# Tuning a nanobody against ribonuclease YobL

The target is ribonuclease YobL from Streptococcus, possibly just one domain of the protein.

Target sequence: MSIEKTNQSDLKVSMTKIENEHSSFNPNQRLEVNRESELKGEESALHEKTPLNQHDKQELKTETGWSESIVDNIRWKEEAAVYKGLNVIEKDVNGRAYFQRIDIDYNITDEFGKTNKERMLEGKAPLMDGKPVELHHIGQKQDSPLAELTHDEHKGNYRLLHEVPPQTSQIDRSAFAKEKANYWKMRGEEI

The site combines strand residues such as I89, K91 and Q100, loop residues such as G65, N87 and I102, and helical residues including E63, K84, R187 and E190. The binder is a 118-residue nanobody, numbered sequentially along its chain.

Starting design: QVQLQESGGGLVQPGGSLRLSCAASGSDISDDAMGWYRQVPGKERELVATIKTDGSTNFADSARGRFTISRGNAKNTVYLQMNNLKPEDTAVYYCWSKKLNSPEPPTWGQGTQVTVSS

A model of the two together, with the target as the first chain:
Amino acid sequence: MSIEKTNQSDLKVSMTKIENEHSSFNPNQRLEVNRESELKGEESALHEKTPLNQHDKQELKTETGWSESIVDNIRWKEEAAVYKGLNVIEKDVNGRAYFQRIDIDYNITDEFGKTNKERMLEGKAPLMDGKPVELHHIGQKQDSPLAELTHDEHKGNYRLLHEVPPQTSQIDRSAFAKEKANYWKMRGEEI
Amino acid sequence: QVQLQESGGGLVQPGGSLRLSCAASGSDISDDAMGWYRQVPGKERELVATIKTDGSTNFADSARGRFTISRGNAKNTVYLQMNNLKPEDTAVYYCWSKKLNSPEPPTWGQGTQVTVSS
Repeated sequence: MSIEKTNQSDLKVSMTKIENEHSSFNPNQRLEVNRESELKGEESALHEKTPLNQHDKQELKTETGWSESIVDNIRWKEEAAVYKGLNVIEKDVNGRAYFQRIDIDYNITDEFGKTNKERMLEGKAPLMDGKPVELHHIGQKQDSPLAELTHDEHKGNYRLLHEVPPQTSQIDRSAFAKEKANYWKMRGEEI
Repeated sequence: QVQLQESGGGLVQPGGSLRLSCAASGSDISDDAMGWYRQVPGKERELVATIKTDGSTNFADSARGRFTISRGNAKNTVYLQMNNLKPEDTAVYYCWSKKLNSPEPPTWGQGTQVTVSS
């Protein structure tokens, strides 16, 4: 699950928190997590992950208008708060829910002179702040909804968006790479 | 915080048209994403249409081709033009807005009833 050059920030995040979402869990990491949990006990009130119960999910749906598909894949209140702060809206695309950005500048060009729209029509992610927009699996399952995140949003909210310590990835990277390319092309055609 | 007030709902015959308006007060909505949801009692709210800050629009499949969404330039208002209405379009229609770069949830209007009598 190592992330290549275009995912260098994911690799850095993986090296500091987990290795590229693909981090295989091993018993030694469990021991380190146990010590980290002890130290975190005094700070957990500031970074606690609070599971959503059914009442919380219903309130979240009413508040945001998000679909059941989105809400059922959000694991804790603090994760929901991250998504509320993003410049995204939900859209269903071929039966799958996406948080799509509302702030992409489609006319910004890359180093080869291609606009974000042109990049997307070729199946490439658009750039924001010079870096490709990333697709995050809400709930970390192959078929779960996806969120369009800037690199900095994904990196800066890693702990709230992912299991820590990481669980075995359920994401087929080869299938997802093809899915991403098709998604960006289709998104570009709607512009 | 922005406040949204819907208007333009009412009773209409199948095949008829209505134009819903959503007037914003309390702040400028020109940079907000805006949209319309609808809700039939006992069912989830469903997305009807959105209009993004760059003017691009999106529609639920049930609305595509029959509804249009637009912004009023000088009125801090968003419109939903609904044509060729069907009985299944009967619902309470809610306007909403989402401010850029804000942790706040979307703001919702109180809703306006649309009834298409068969």

Every structure and binding effect here is computed, not measured. Each mutant is made from the best design so far and compared with it.

## N101S

Problem: Is the N101S mutant predicted to gain or lose affinity?

Solution: It loses a great deal in the prediction, and is dropped. In CDR3, N101 hydrogen-bonds to the target's N87 through both backbone and side chain. The serine mutant has no reliable docking, perhaps because the shorter side chain cannot replace the amide's bond.

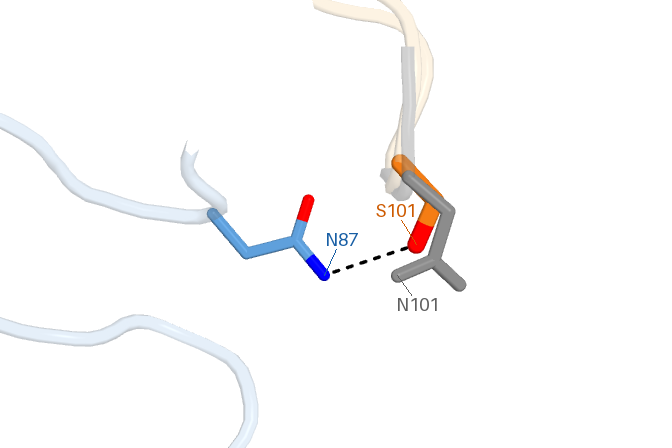
N101S beside target N87, with the old side chain gray, the new one orange and target residues blue. Throughout, dashed lines are the polar contacts of just the one model drawn; the text counts only contacts that most of the models share.

## N58S

Problem: N58S: keep or toss, going by predicted binding?

Solution: Either; modelled binding is about the same, so the asparagine stays. This CDR2 residue hydrogen-bonds to the target's K91 and rests against it. Serine gives up the packing but keeps the bond, suggesting that the extra bulk adds little.

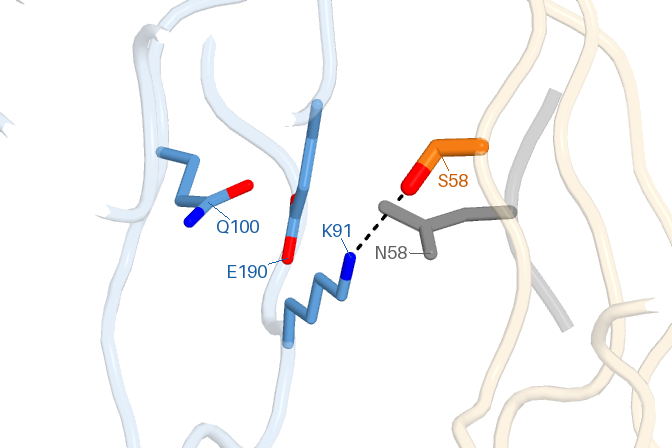
N58S with target K91, Q100 and E190.

## P106D

Problem: What affinity change is expected for P106D?

Solution: A large expected decrease, so proline stays. P106 in CDR3 lies against the target's T64, while the mutant finds no convincing placement. Aspartate may loosen the loop, and it brings negative charge toward the target's acidic E63.

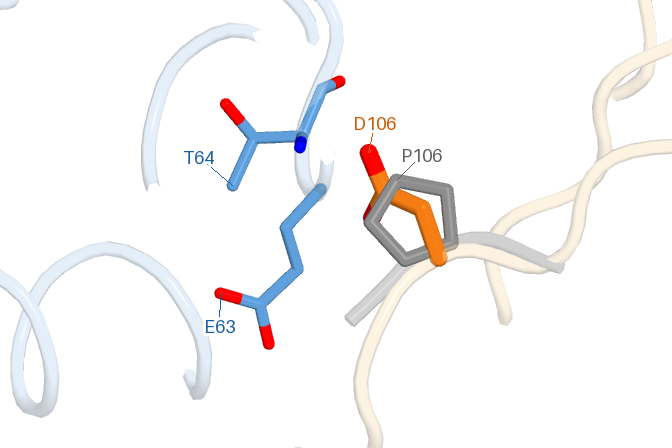
P106D laid onto the earlier pose, with target E63 and T64.

## K98Y

Problem: Would K98Y make a stronger or weaker candidate?

Solution: Much weaker, by prediction, and it is discarded. K98 in CDR3 donates a hydrogen bond to the backbone of the target's K84. With tyrosine, the complex cannot be modelled with confidence. A rigid ring probably cannot follow the flexible lysine's path to that backbone.

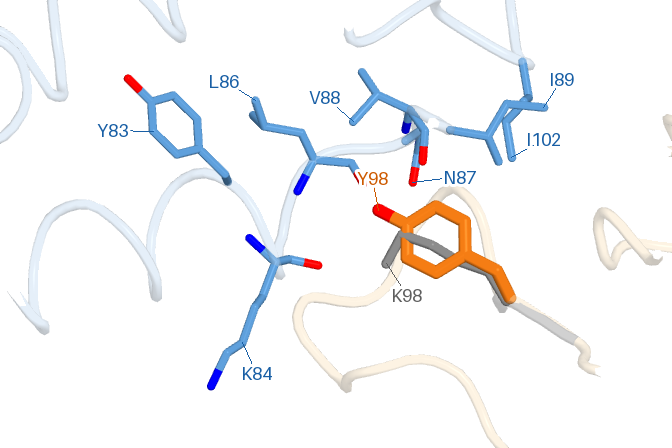
K98Y laid onto the earlier pose, with target residues including K84, N87 and I102.

## K52I

Problem: Does K52I gain or lose modelled affinity?

Solution: It gains modelled affinity and becomes the best design so far. K52 in CDR2 leans on the target's I102, but holds a positive charge near the target's R187. Isoleucine keeps the greasy contact and removes the likely repulsion. The binder's F59 also gains a backbone hydrogen bond to target K91.

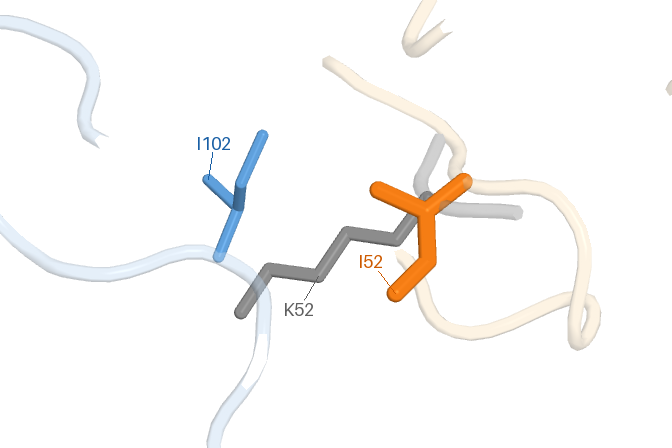
K52I beside target I102, with the old binder laid onto the new pose.

## W96D+P105E

Problem: W96D+P105E: keep or toss, going by predicted binding?

Solution: Toss; predicted binding is far worse. These CDR3 residues originally cover the target's I89 and E63, respectively. The mutant docks differently: D96 has no lasting partner, and E105 only grazes target S169, I171 and R173. Acids seem poor matches for both a hydrophobic residue and a glutamate, but neither substitution can be blamed alone.

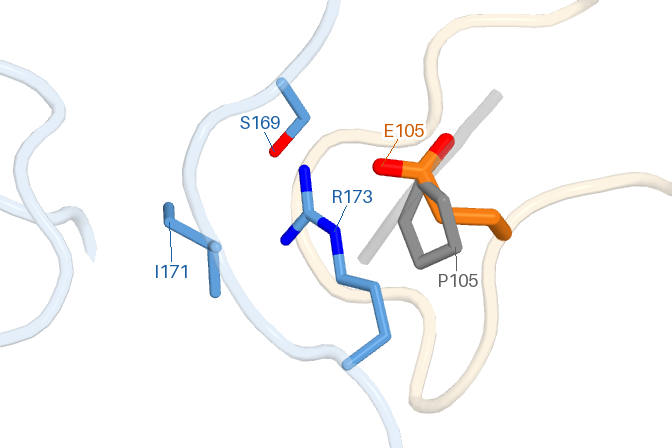
P105E with target S169, I171 and R173, with the old binder laid onto the new pose.

## L100F

Problem: What affinity change is expected for L100F?

Solution: A steep predicted decrease, so leucine stays. L100 in CDR3 nestles against the target's N87 and I102, and phenylalanine touches the same pair. The contacts do not explain the loss, though a flat ring may fit less well than a branched chain.

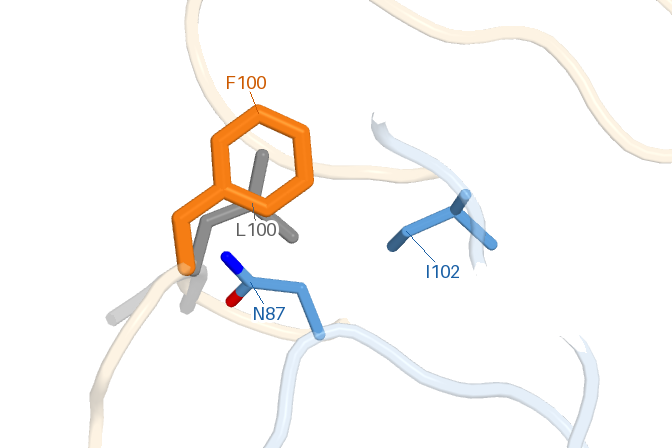
L100F with target N87 and I102.

## S102D

Problem: Would S102D make a stronger or weaker candidate?

Solution: Far weaker, the prediction suggests, and it is set aside. The binder's S102, in CDR3, only brushes target K84 and G85, yet the mutant has no dependable binding position. Such faint contacts offer little explanation; aspartate might disturb the loop's shape.

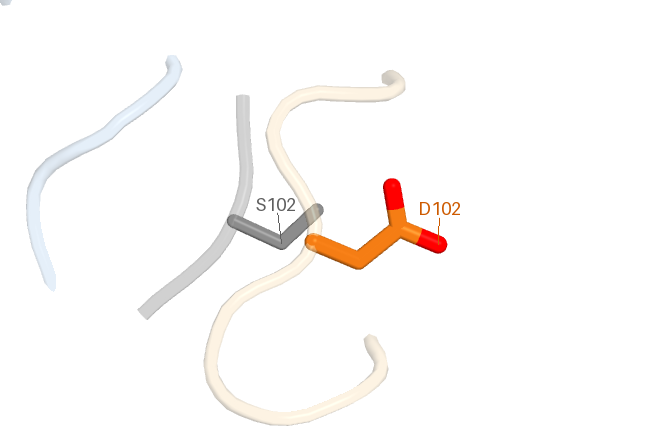
S102D laid onto the earlier pose, with no target residue close enough to draw.

## N58Q

Problem: Does N58Q gain or lose modelled affinity?

Solution: Neither; modelled affinity holds about level, and asparagine stays. In the current design, N58 only skims the target's K91 and Q100. The longer glutamine hydrogen-bonds to Q100. Elsewhere, the binder's D61 gains a salt bridge with target K91 while its Y37 loses contact with target I89, so the changes may cancel.

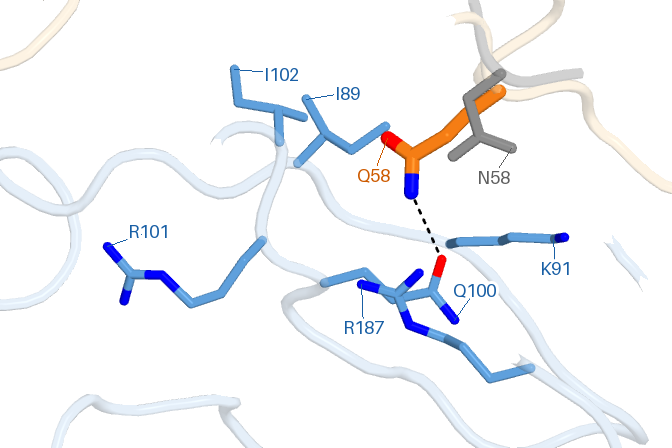
N58Q with target residues including I89, K91 and Q100.

## P103Y

Problem: P103Y: keep or toss, going by predicted binding?

Solution: Keep; predicted binding improves, making this the best design so far. P103 in CDR3 makes only glancing contact with the target's K84 and G85. Tyrosine settles against G85, although the binder's Y37 loses its contact with target I89. Glycine leaves room for a ring, but freeing the loop from proline could also be what helps.

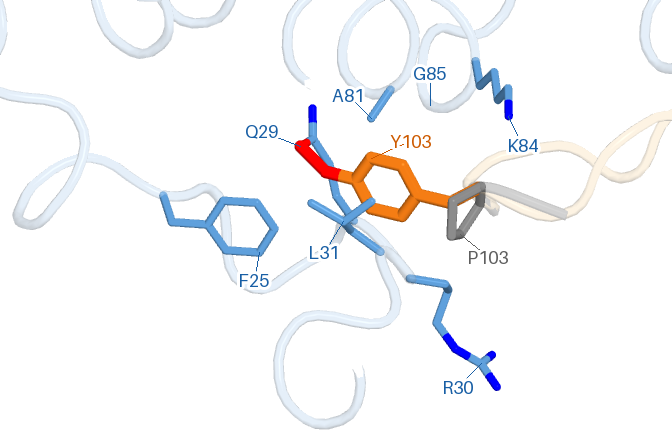
P103Y with target residues including A81, K84 and G85.

## L100Q

Problem: What affinity change is expected for L100Q?

Solution: A large expected decrease, and the mutant is dropped. Leucine touches both N87 and I102 on the target, whereas glutamine retains only N87. The binder's L47 also loses contact with target I89. Taken with L100F, this suggests that the position needs both hydrophobicity and a leucine-like shape.

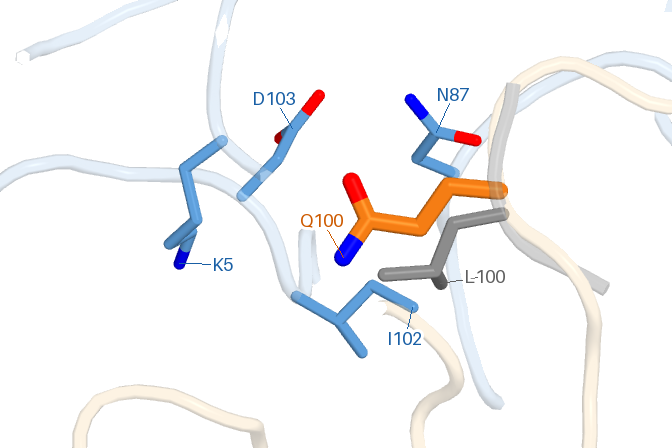
L100Q with target residues including N87 and I102.

## N101G

Problem: Would N101G make a stronger or weaker candidate?

Solution: Much weaker in the model, so asparagine stays. Glycine preserves the backbone hydrogen bond to the target's N87 but has no side chain to make the second bond. Since serine also fares badly, the amide itself appears important.

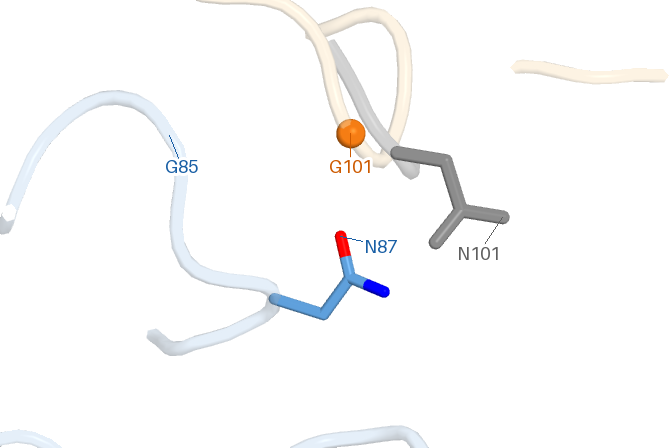
N101G with target G85 and N87.

## N58E

Problem: Does N58E gain or lose modelled affinity?

Solution: It loses modelled affinity heavily and is discarded. N58 here hydrogen-bonds to the target's K91. With glutamate the nanobody shifts, and E58 instead forms a hydrogen bond to target Y106 and a salt bridge with R187. Neutral serine and glutamine are tolerated, so the charge is the likely trouble. A new salt bridge need not mean a better interface.

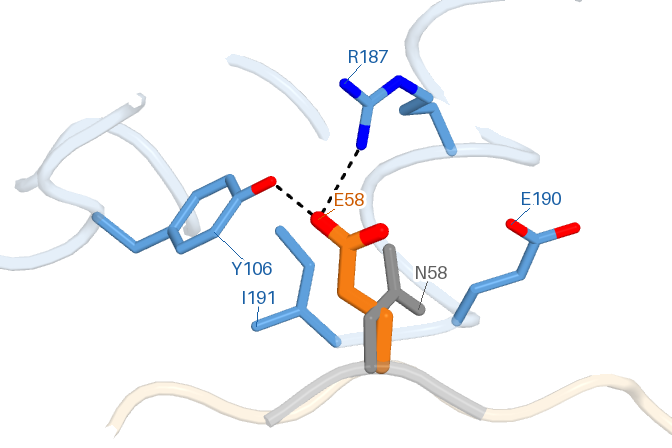
N58E with target Y106, R187 and E190, with the old binder laid onto the new pose.

## I52L

Problem: I52L: keep or toss, going by predicted binding?

Solution: Toss; predicted binding worsens. Both isomers sit against the target's I102, and neither carries a charge, so the contacts leave the difference unexplained. Isoleucine's branch close to the backbone may give a snugger fit.

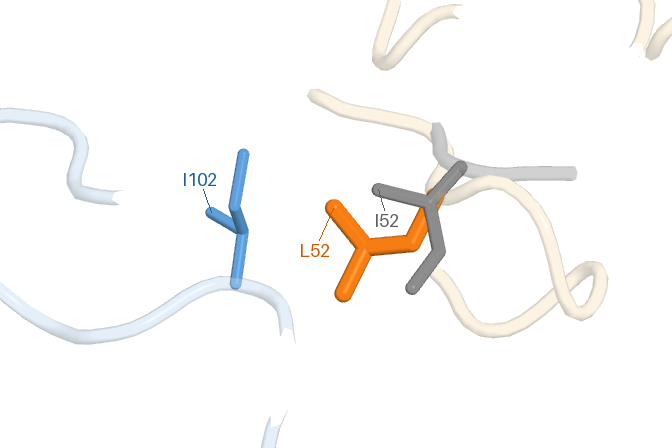
I52L beside target I102.

## T50Y

Problem: What affinity change is expected for T50Y?

Solution: An expected increase, giving a new best design so far. T50 in CDR2 reaches only the target's I89, while tyrosine spans both I89 and I102. The ring plausibly buries more of this hydrophobic patch. The binder's Y103 also picks up a contact with target A81.

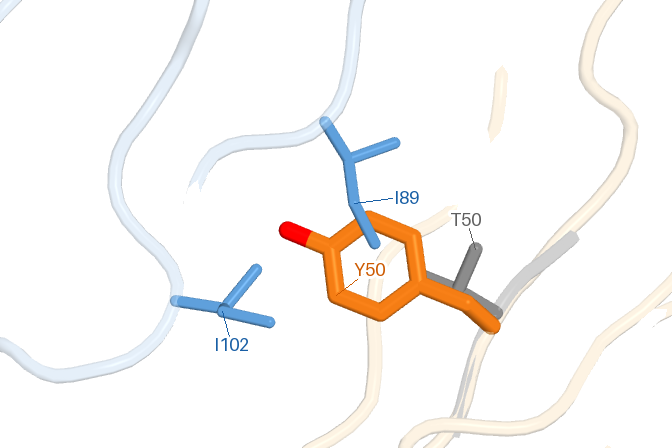
T50Y with target I89 and I102.

## D32H+N58S

Problem: Would D32H+N58S make a stronger or weaker candidate?

Solution: Stronger, by prediction, and both substitutions are carried forward. Position 32 in CDR1 has no persistent target contact before or after. At position 58, serine gives up asparagine's packing on target K91 but hydrogen-bonds to both K91 and E190.

Elsewhere, the binder's A33 gains contact with target I102, Y50 bonds to target Q100, and the F59 backbone bonds to target E190. The binder's D61 no longer sits near that like-charged glutamate, while Y103 loses target A81. N58S alone was neutral in an earlier design, so neither substitution can claim the gain.

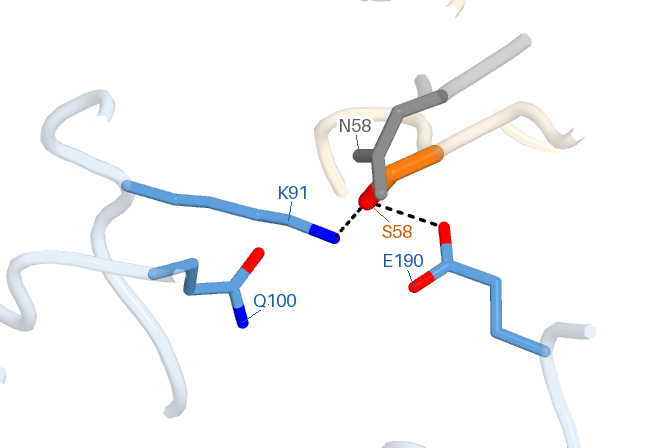
N58S with target K91, Q100 and E190.

## Y103I

Problem: Does Y103I gain or lose modelled affinity?

Solution: Neither; modelled affinity is about unchanged, and tyrosine stays. Y103 now lies against the target's I18, E19 and G85, whereas isoleucine holds no stable contact. Those ring contacts therefore look dispensable, and the earlier P103Y gain may owe more to replacing proline.

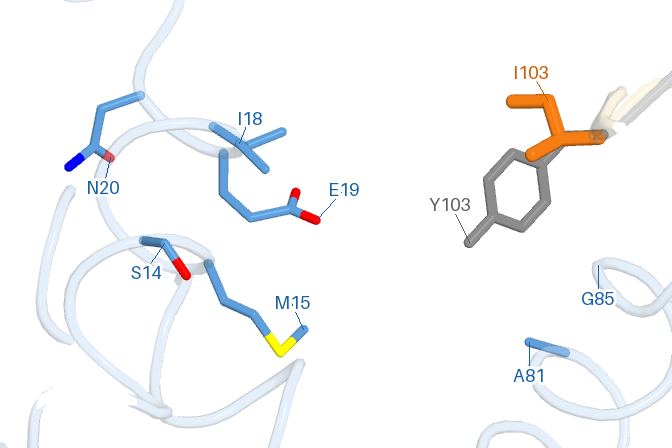
Y103I with target residues including I18, E19 and G85.

## The final design

The best design overall carries D32H+T50Y+K52I+N58S+P103Y. Its predicted binding is far better than the starting design's, and its interface is modelled with confidence.

Final design: QVQLQESGGGLVQPGGSLRLSCAASGSDISDHAMGWYRQVPGKERELVAYIITDGSTSFADSARGRFTISRGNAKNTVYLQMNNLKPEDTAVYYCWSKKLNSYEPPTWGQGTQVTVSS

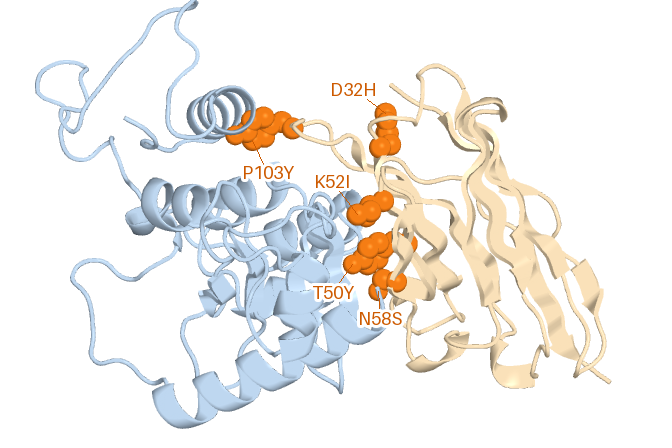
The final complex, with the target pale blue, the binder pale orange and the side chains that differ from the start as orange spheres.

## What this target wants

The predictions favor close hydrophobic cover for the target's I89 and I102. The binder's Y50 spans both, W96 meets I89, and A33, I52 and L100 gather around I102. Shape appears to matter: isoleucine beats leucine at 52, while leucine beats phenylalanine and glutamine at 100.

Around that patch, they favor specific hydrogen bonds, from the binder's N101 to target N87 and from K98 to the target's K84 backbone. Position 58 suits a neutral polar side chain near target K91 and E190. Position 103 accepts tyrosine or isoleucine, while the prolines at 105 and 106 remain against target E63 and T64.

The predictions discourage lysine at 52 near target R187, shrinking N101, and putting a ring at 98 or 100. They also disfavor new acids at binder positions 58, 102 and 106, or at 96 and 105 together.